# Designing a minibinder against a bacterial DinB family protein

Target, a bacterial DinB family protein: MNAHQAILSQYQAALAMLRQAIEKCPTSLWSDTAARNRYWHIAYHALFYTHLYAHTRGEEFEPWEHHRAEYEFLGPKPWPPHDEPAIGEPYGKGEVLAFVEVCQGYIEVQVPPLDLEASSGFSWLPVDKLELQFYNIRHLQHHIGQLLDRLRTRAGIGVSWISHGQS

Starting binder, 85 residues: GLYASEDYVFIEIDYRRLRVRGVAPEDYEEKSRQVREALVESMERGNPMNFYQIKRYARLVFPDIEEITIESEGLIALIRPKRGR

This is the structural model for those sequences.
């Protein structure tokens, strides 16, 4: 097993767990506003950045065709005056699941040919492509962990743990 | 590459250099500095902007922009101001 295969396997495992978190989330929890960040919004944010860092470099990034402006932000916008993002109608489960498939497709195409010793392609991440993949998977799984905790504590629902991707 | 047109204004998003070509709005220098400083600030705050987000902020600062292009290999955003006002 080489590094590319291991990286792809772990992306696939994380995305499969995210898919379960989306599918199993009760309708009442999906858009619930009791928490600072809504369940659907955390899922969307995680996928936005998974998709971003699956590109060769920042200059080549095009957001998902159904991306809604500002929906990638879970907190104040990164530019002055740092207002909260304008978040309107939630994405539905079907839409977020479609974005999971887009991310999975990108990962499956982009990871195998990566030059893992090359620059990350993102000026704010002065690391190589190898470390970028660890960063991206860590960020994705971080947010999956938030969703899984909420599912357990608010709905009594667990998901199956997926240790690696299926070939 | 850079365009030869005097209608083009550009921002090199490398925070150490900002260049202008063509006809710029009266307050171009100040607004270009705002975009560059926002990029640097976002990185220092641990909330960096990607190029999609930089383009969106640039449109807020330069509301009359018709087109923004990022040239390959360069951290250069080409901002084309609208014709005279």
């Amino acid at each position: 097993m080489n590094a590319h295969q291991a990286i792809l396997s772990q992306y696939q495992a994380a995305l499969a767990m995210l898919r379960q978190a989306i599918e199993k989330c009760p309708t009442s929890l999906w858009s619930d506003t009791a928490a600072r960040n809504r369940y659907w919004h955390i899922a969307y944010h995680a996928l936005f950045y998974t998709h971003l860092y699956a590109h060769t470099r920042g200059e080549e990034f095009e957001p998902w065709e159904h991306h809604r402006a500002e929906y990638e932000f879970l907190g104040p916008k990164p530019w002055p005056p740092h207002d909260e993002p304008a978040i309107g109608e939630p994405y539905g489960k079907g839409e977020v699941l479609a974005f999971v498939e887009v991310c999975q497709g990108y990962i499956e195409v982009q990871v195998p040919p990566l030059d893992l010793e090359a620059s990350s392609g993102f000026s704010w991440l002065p690391v190589d492509k190898l470390e970028l993949q660890f960063y991206n998977i860590r960020h994705l799984q971080h947010h999956i962990g938030q969703l899984l905790d909420r599912l357990r504590t608010r709905a009594g629902i667990g998901v199956s743990w997926i240790s690696h991707g299926q070939s | 590459g850079l365009y030869a047109s005097e209608d083009y204004v550009f921002i090199e998003i490398d925070y150490r250099r900002l260049r202008v070509r063509g006809v710029a709005p009266e307050d171009y220098e100040e607004k270009s500095r705002q975009v560059r400083e926002a990029l640097v600030e976002s990185m220092e705050r641990g909330n960096p902007m990607n190029f999609y987000q930089i383009k969106r902020y640039a449109r807020l600062v330069f509301p009359d922009i018709e087109e923004i292009t990022i040239e390959s290999e360069g951290l250069i955003a080409l901002i084309r101001p609208k014709r005279g006002r």

In the starting model, the binder's second helix lay against a largely aromatic surface that included target Y49, F61, H67, F73 and W79, with acidic target E59 and E72 alongside. The binder's first helix and the following loop reached target P78, P80, H82 and W124.

All structures here were computed rather than measured, so every effect on binding is a prediction. Each variant was made from the running best and compared with it, and mutations always refer to the binder.

## 1. E71R

E71R was favored by the calculation and became the running best. Neither side chain at this third-strand position made steady contact with the target. Elsewhere, binder Y15 gained packing against target S123 and W124, and binder F51 reached the same tryptophan, while some packing on target P78, W79 and P80 was lost. The charge reversal may have suited the nearby acidic surface, but any benefit appeared indirect.

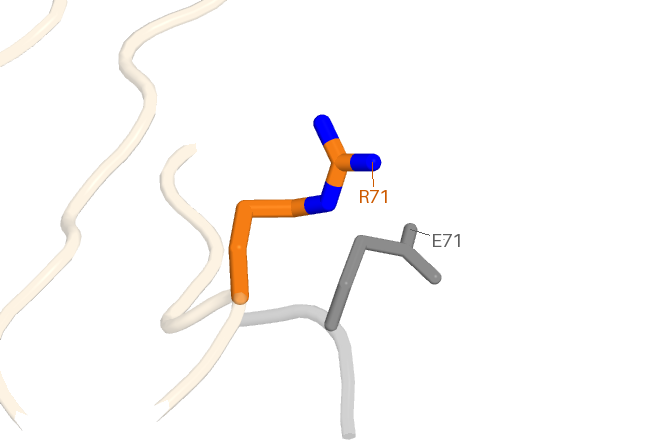
E71R is shown with the old side chain gray and the new one orange; target residues, blue in these close-ups, are too distant to appear here. These views use one predicted model apiece and draw its polar contacts as dashes; a bond that most other predictions lack is treated as absent in the text.

## 2. R56T/Y57H

R56T/Y57H was predicted to diminish binding sharply. In the second helix, R56 had formed a salt bridge with target E72 while Y57 rested on target W79. The variant could not be placed confidently on the target. Shortening both side chains may have weakened a polar anchor and an aromatic contact at once.

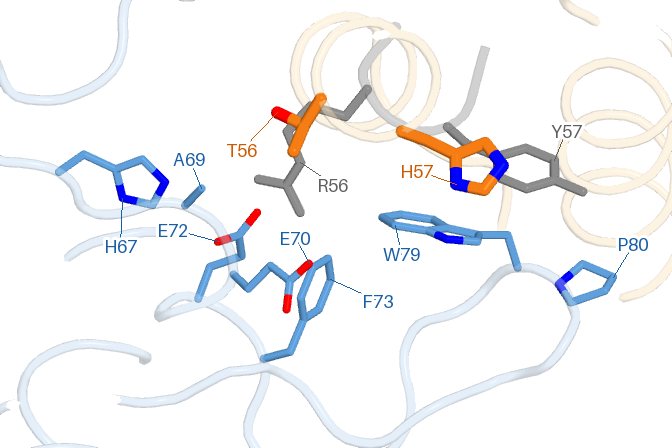
R56T/Y57H is shown with target residues including E72 and W79.

## 3. Y52G

Y52G was a poorer predicted binder. The second-helix tyrosine had nestled against target F48, F61, P63 and H67, also hydrogen-bonding to the histidine. Glycine made no lasting contact, and binder Q53 lost its hydrogen bond to target Y49. New packing elsewhere apparently did not make up for the missing ring, and glycine may also have loosened the helix.

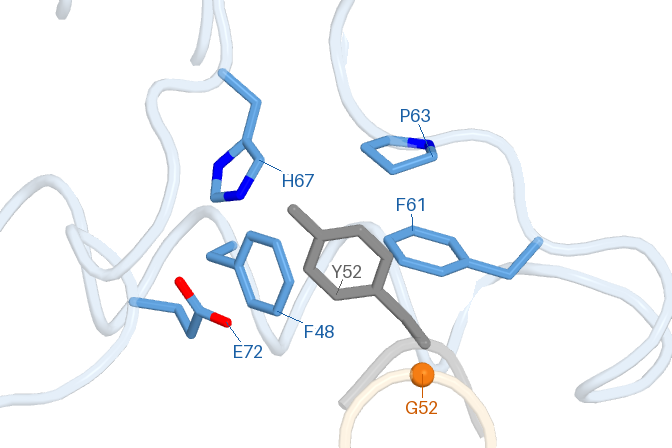
Y52G is shown beside target F48, F61, P63, H67 and E72.

## 4. A38M/Q53V

The calculation strongly disfavored A38M/Q53V. A38, in the first helix, had touched target P80, while Q53, in the second, hydrogen-bonded to target Y49 and lay against target F73. No reliable bound arrangement emerged. Valine cannot make that side-chain hydrogen bond, and methionine might have crowded the proline, so either could have been responsible.

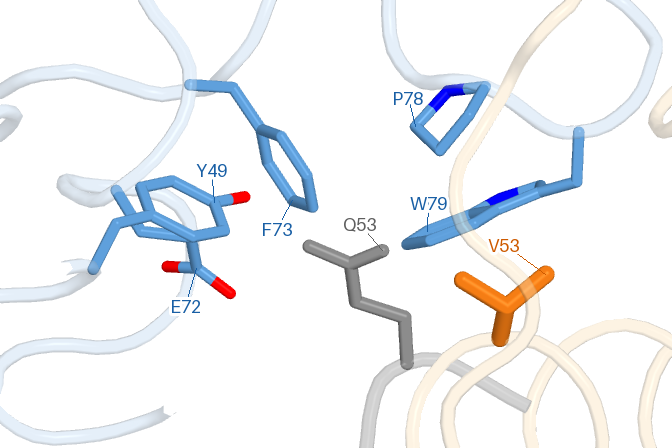
Q53V is shown among target Y49, E72, F73, P78 and W79.

## 5. A38N/L60A

A38N/L60A was expected to hurt binding considerably. N38 still met target P80, but alanine at position 60 in the second helix only grazed target W79, where leucine had packed. Binder E41 also lost its hydrogen bond to target H82, and Y52 its packing on target H67, although R56 gained a salt bridge to target E70. Reduced hydrophobic cover on the tryptophan is a plausible cause, but the asparagine may have contributed.

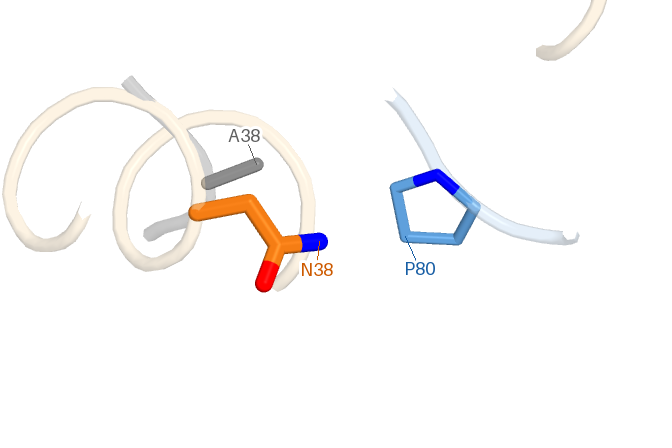
A38N is shown beside target P80, with the old binder laid onto the new pose.

## 6. N50Y/E73S

N50Y/E73S was a much poorer predicted binder. N50, in the loop before the second helix, had fitted against target L52 and W124, whereas E73, in the third strand, only brushed target E59 and S123. The variant's position on the target was uncertain. A bulky tyrosine may not have fitted the asparagine's space, though it was not tested alone.

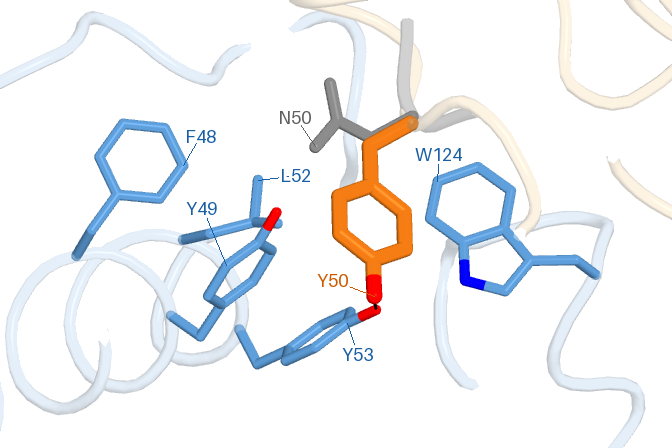
N50Y is shown with target F48, Y49, L52, Y53 and W124.

## 7. R19K

R19K left predicted binding essentially unchanged and was not kept. This second-strand position had no consistent target contact with either residue, and the exchange preserved its positive charge.

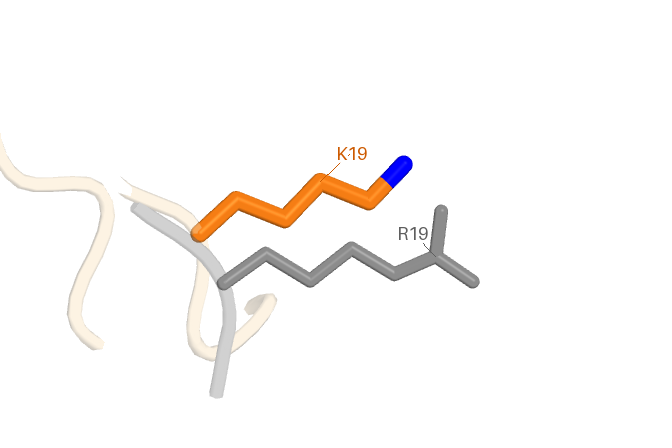
R19K is shown with no target residue near enough to draw.

## 8. R45E/F51K

R45E/F51K was heavily disfavored by the calculation. R45, in the first helix, had only skimmed target H82, but F51, in the second, packed against target G58, E59 and W124. The modelling found no convincing placement for the variant. Replacing a well-packed ring with a flexible, charged chain seems the likelier cause, although the charge reversal at 45 cannot be excluded.

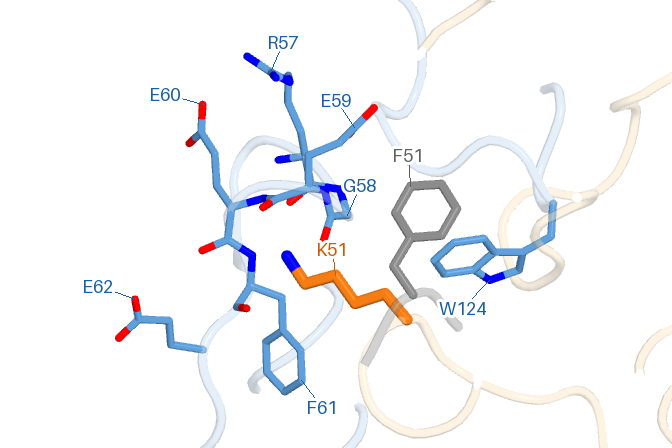
F51K is shown near target G58, E59 and W124, with the variant laid onto the earlier design's pose.

## 9. L75P/P81L

L75P/P81L was predicted to boost binding greatly and became the running best, retaining E71R. P75, in a loop, came into light contact with target S123 and P126, which leucine had not steadily reached. Position 81, in the fourth strand, stayed out of contact.

The clearest change was at binder S72, which gained backbone hydrogen bonds to target R57 and E59 and a further hydrogen bond to E59, as binder I70 lost its packing on that glutamate. Moving a proline may have reshaped the backbone and brought the third strand into register, but neither mutation can be credited separately.

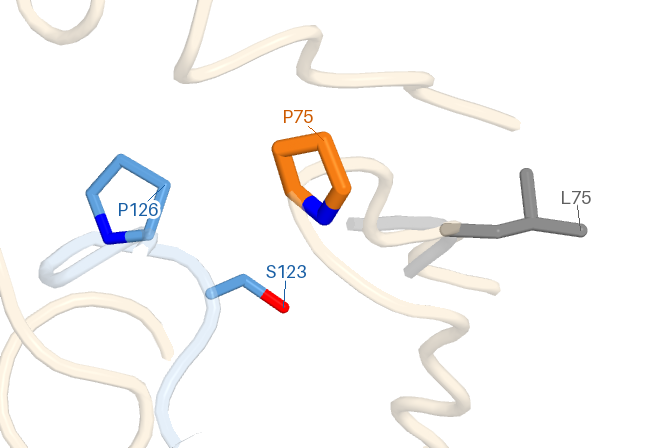
L75P is shown beside target S123 and P126, with the old binder laid onto the new pose.

## 10. Y15R/I70K

Y15R/I70K was expected to hurt binding badly. In its loop, R15 kept the tyrosine's contacts with target S123 and W124. In the third strand, K70 formed a salt bridge with target E59, which isoleucine had scarcely touched. However, binder S72 lost its backbone hydrogen bonds to target R57 and E59, and F51 slipped off target W124. The new charge pair apparently could not compensate.

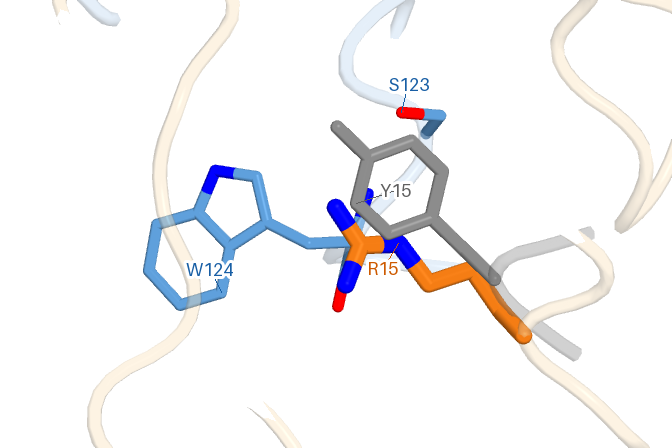
Y15R is shown with target S123 and W124.

## 11. S72R

S72R was disfavored by the calculation. The arginine formed a salt bridge with target E59, hydrogen-bonded to the backbone of target G121 and packed on target S123. But it gave up the serine's hydrogen bonds to target R57 and E59 and brought its positive charge close to that of target R57. A small polar residue seemed better suited to this close approach of the strand.

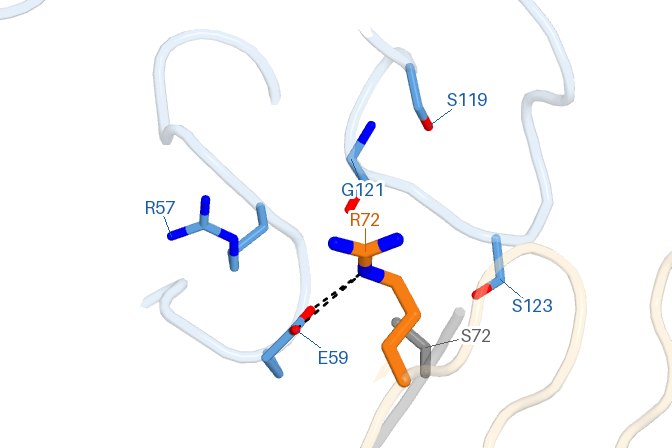
S72R is shown among target R57, E59, S119, G121 and S123.

## 12. N50I/R56K

Predicted binding was greatly diminished by N50I/R56K. N50 had rested on target W124 and R56 had paired with target E72, but the variant yielded no trustworthy complex. Lysine keeps the charge, though with different reach and hydrogen-bonding geometry, while branched isoleucine may have strained the loop. Their effects could not be separated.

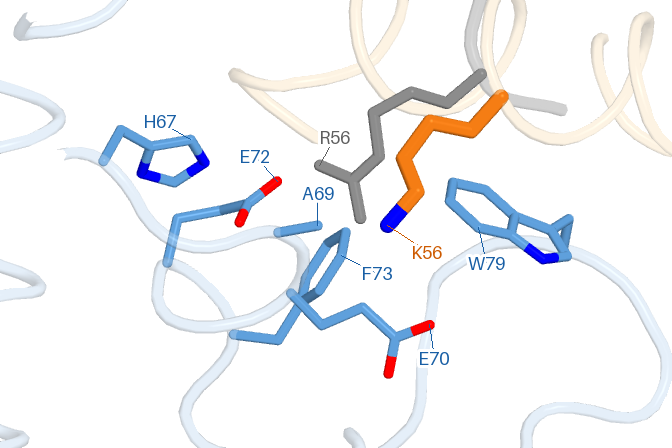
R56K is shown near target E70, E72 and W79, with the variant laid onto the earlier design's pose.

## 13. R17N/L60M

R17N/L60M was neither favored nor disfavored, and the running best stood. Loop position 17 remained out of steady contact, and M60 packed on target W79 as leucine had. Methionine presumably supplied enough hydrophobic bulk, in contrast to the earlier alanine.

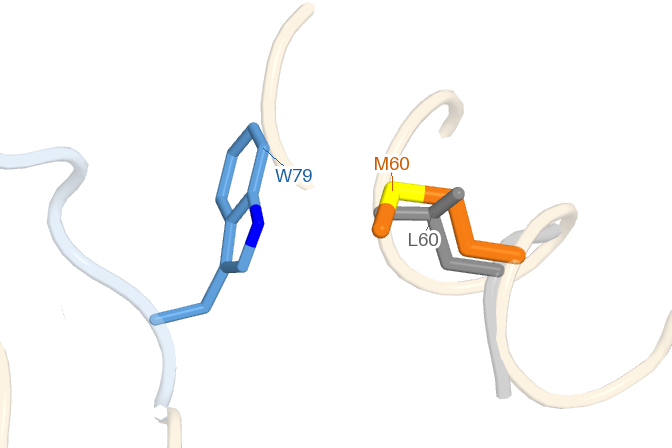
L60M is shown beside target W79.

## 14. Q53V/R56H

Q53V/R56H was a far poorer predicted binder. V53 packed on target W79, replacing the glutamine's hydrogen bond to target Y49 and its contact with target F73. H56 lay against target A69, E70 and W79 but lacked the salt bridge to target E72. Binder A38 also left target P80, and S72 lost its backbone bond to target R57. Extra packing seemed a poor substitute for two specific polar interactions.

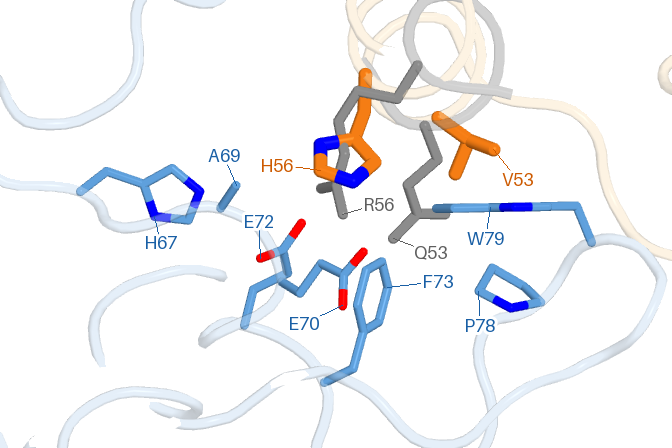
Q53V/R56H is shown with target residues including E72, F73 and W79.

## 15. Y52H/R56Q

Y52H/R56Q made little difference to predicted binding and was not adopted. H52 retained packing on target F48 and F61 and hydrogen-bonded to target E72, while losing target P63 and H67. Q56 replaced the salt bridge with a hydrogen bond to target E72 and packed on target W79. A positive charge at 56 therefore appeared dispensable, at least when both residues could hydrogen-bond to the glutamate.

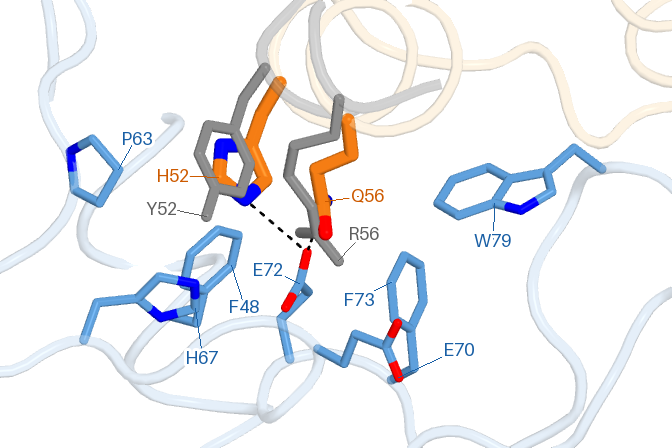
Y52H/R56Q is shown with target residues including F48, H67, E72 and W79.

## The best design

The overall best carried E71R/L75P/P81L. It was a far better predicted binder than the start, with a confidently modelled interface.

Its sequence: GLYASEDYVFIEIDYRRLRVRGVAPEDYEEKSRQVREALVESMERGNPMNFYQIKRYARLVFPDIEEITIRSEGPIALIRLKRGR

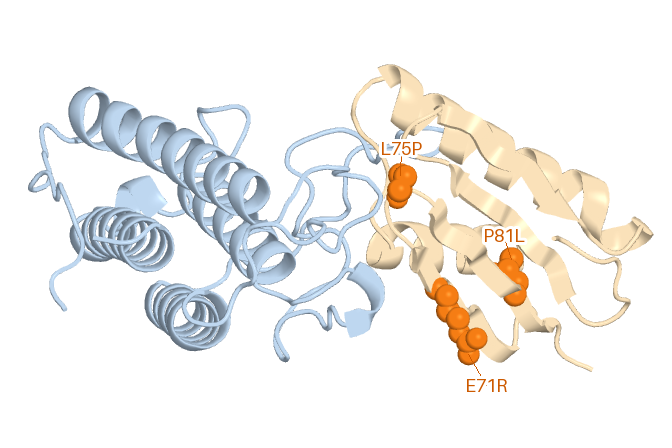
The whole final complex is shown with the target pale blue, the binder pale orange and the side chains that differ from the start as orange spheres.

## What this target wants from a binder

The predictions favor an interface centered on the binder's second helix. Position 52 wants a ring against target F48 and F61. Glutamine at 53 suits target Y49, and position 56 appears to need a polar partner for target E72: arginine, or glutamine together with H52. Target W79 is best covered by Y57 and a sizeable hydrophobic residue at 60, leucine or methionine. Around target W124, the models support keeping Y15, N50 and F51, and near target P80, A38. Much of this evidence comes from paired mutations, so individual preferences remain tentative.

At the third strand, the calculations favor a small serine at 72 that hydrogen-bonds to target R57 and E59, an arrangement that appeared with P75 and L81. They argue against removing the ring at 52, enlarging the residue at 50, putting valine at 53, or adding salt bridges to target E59 at the expense of backbone hydrogen bonds.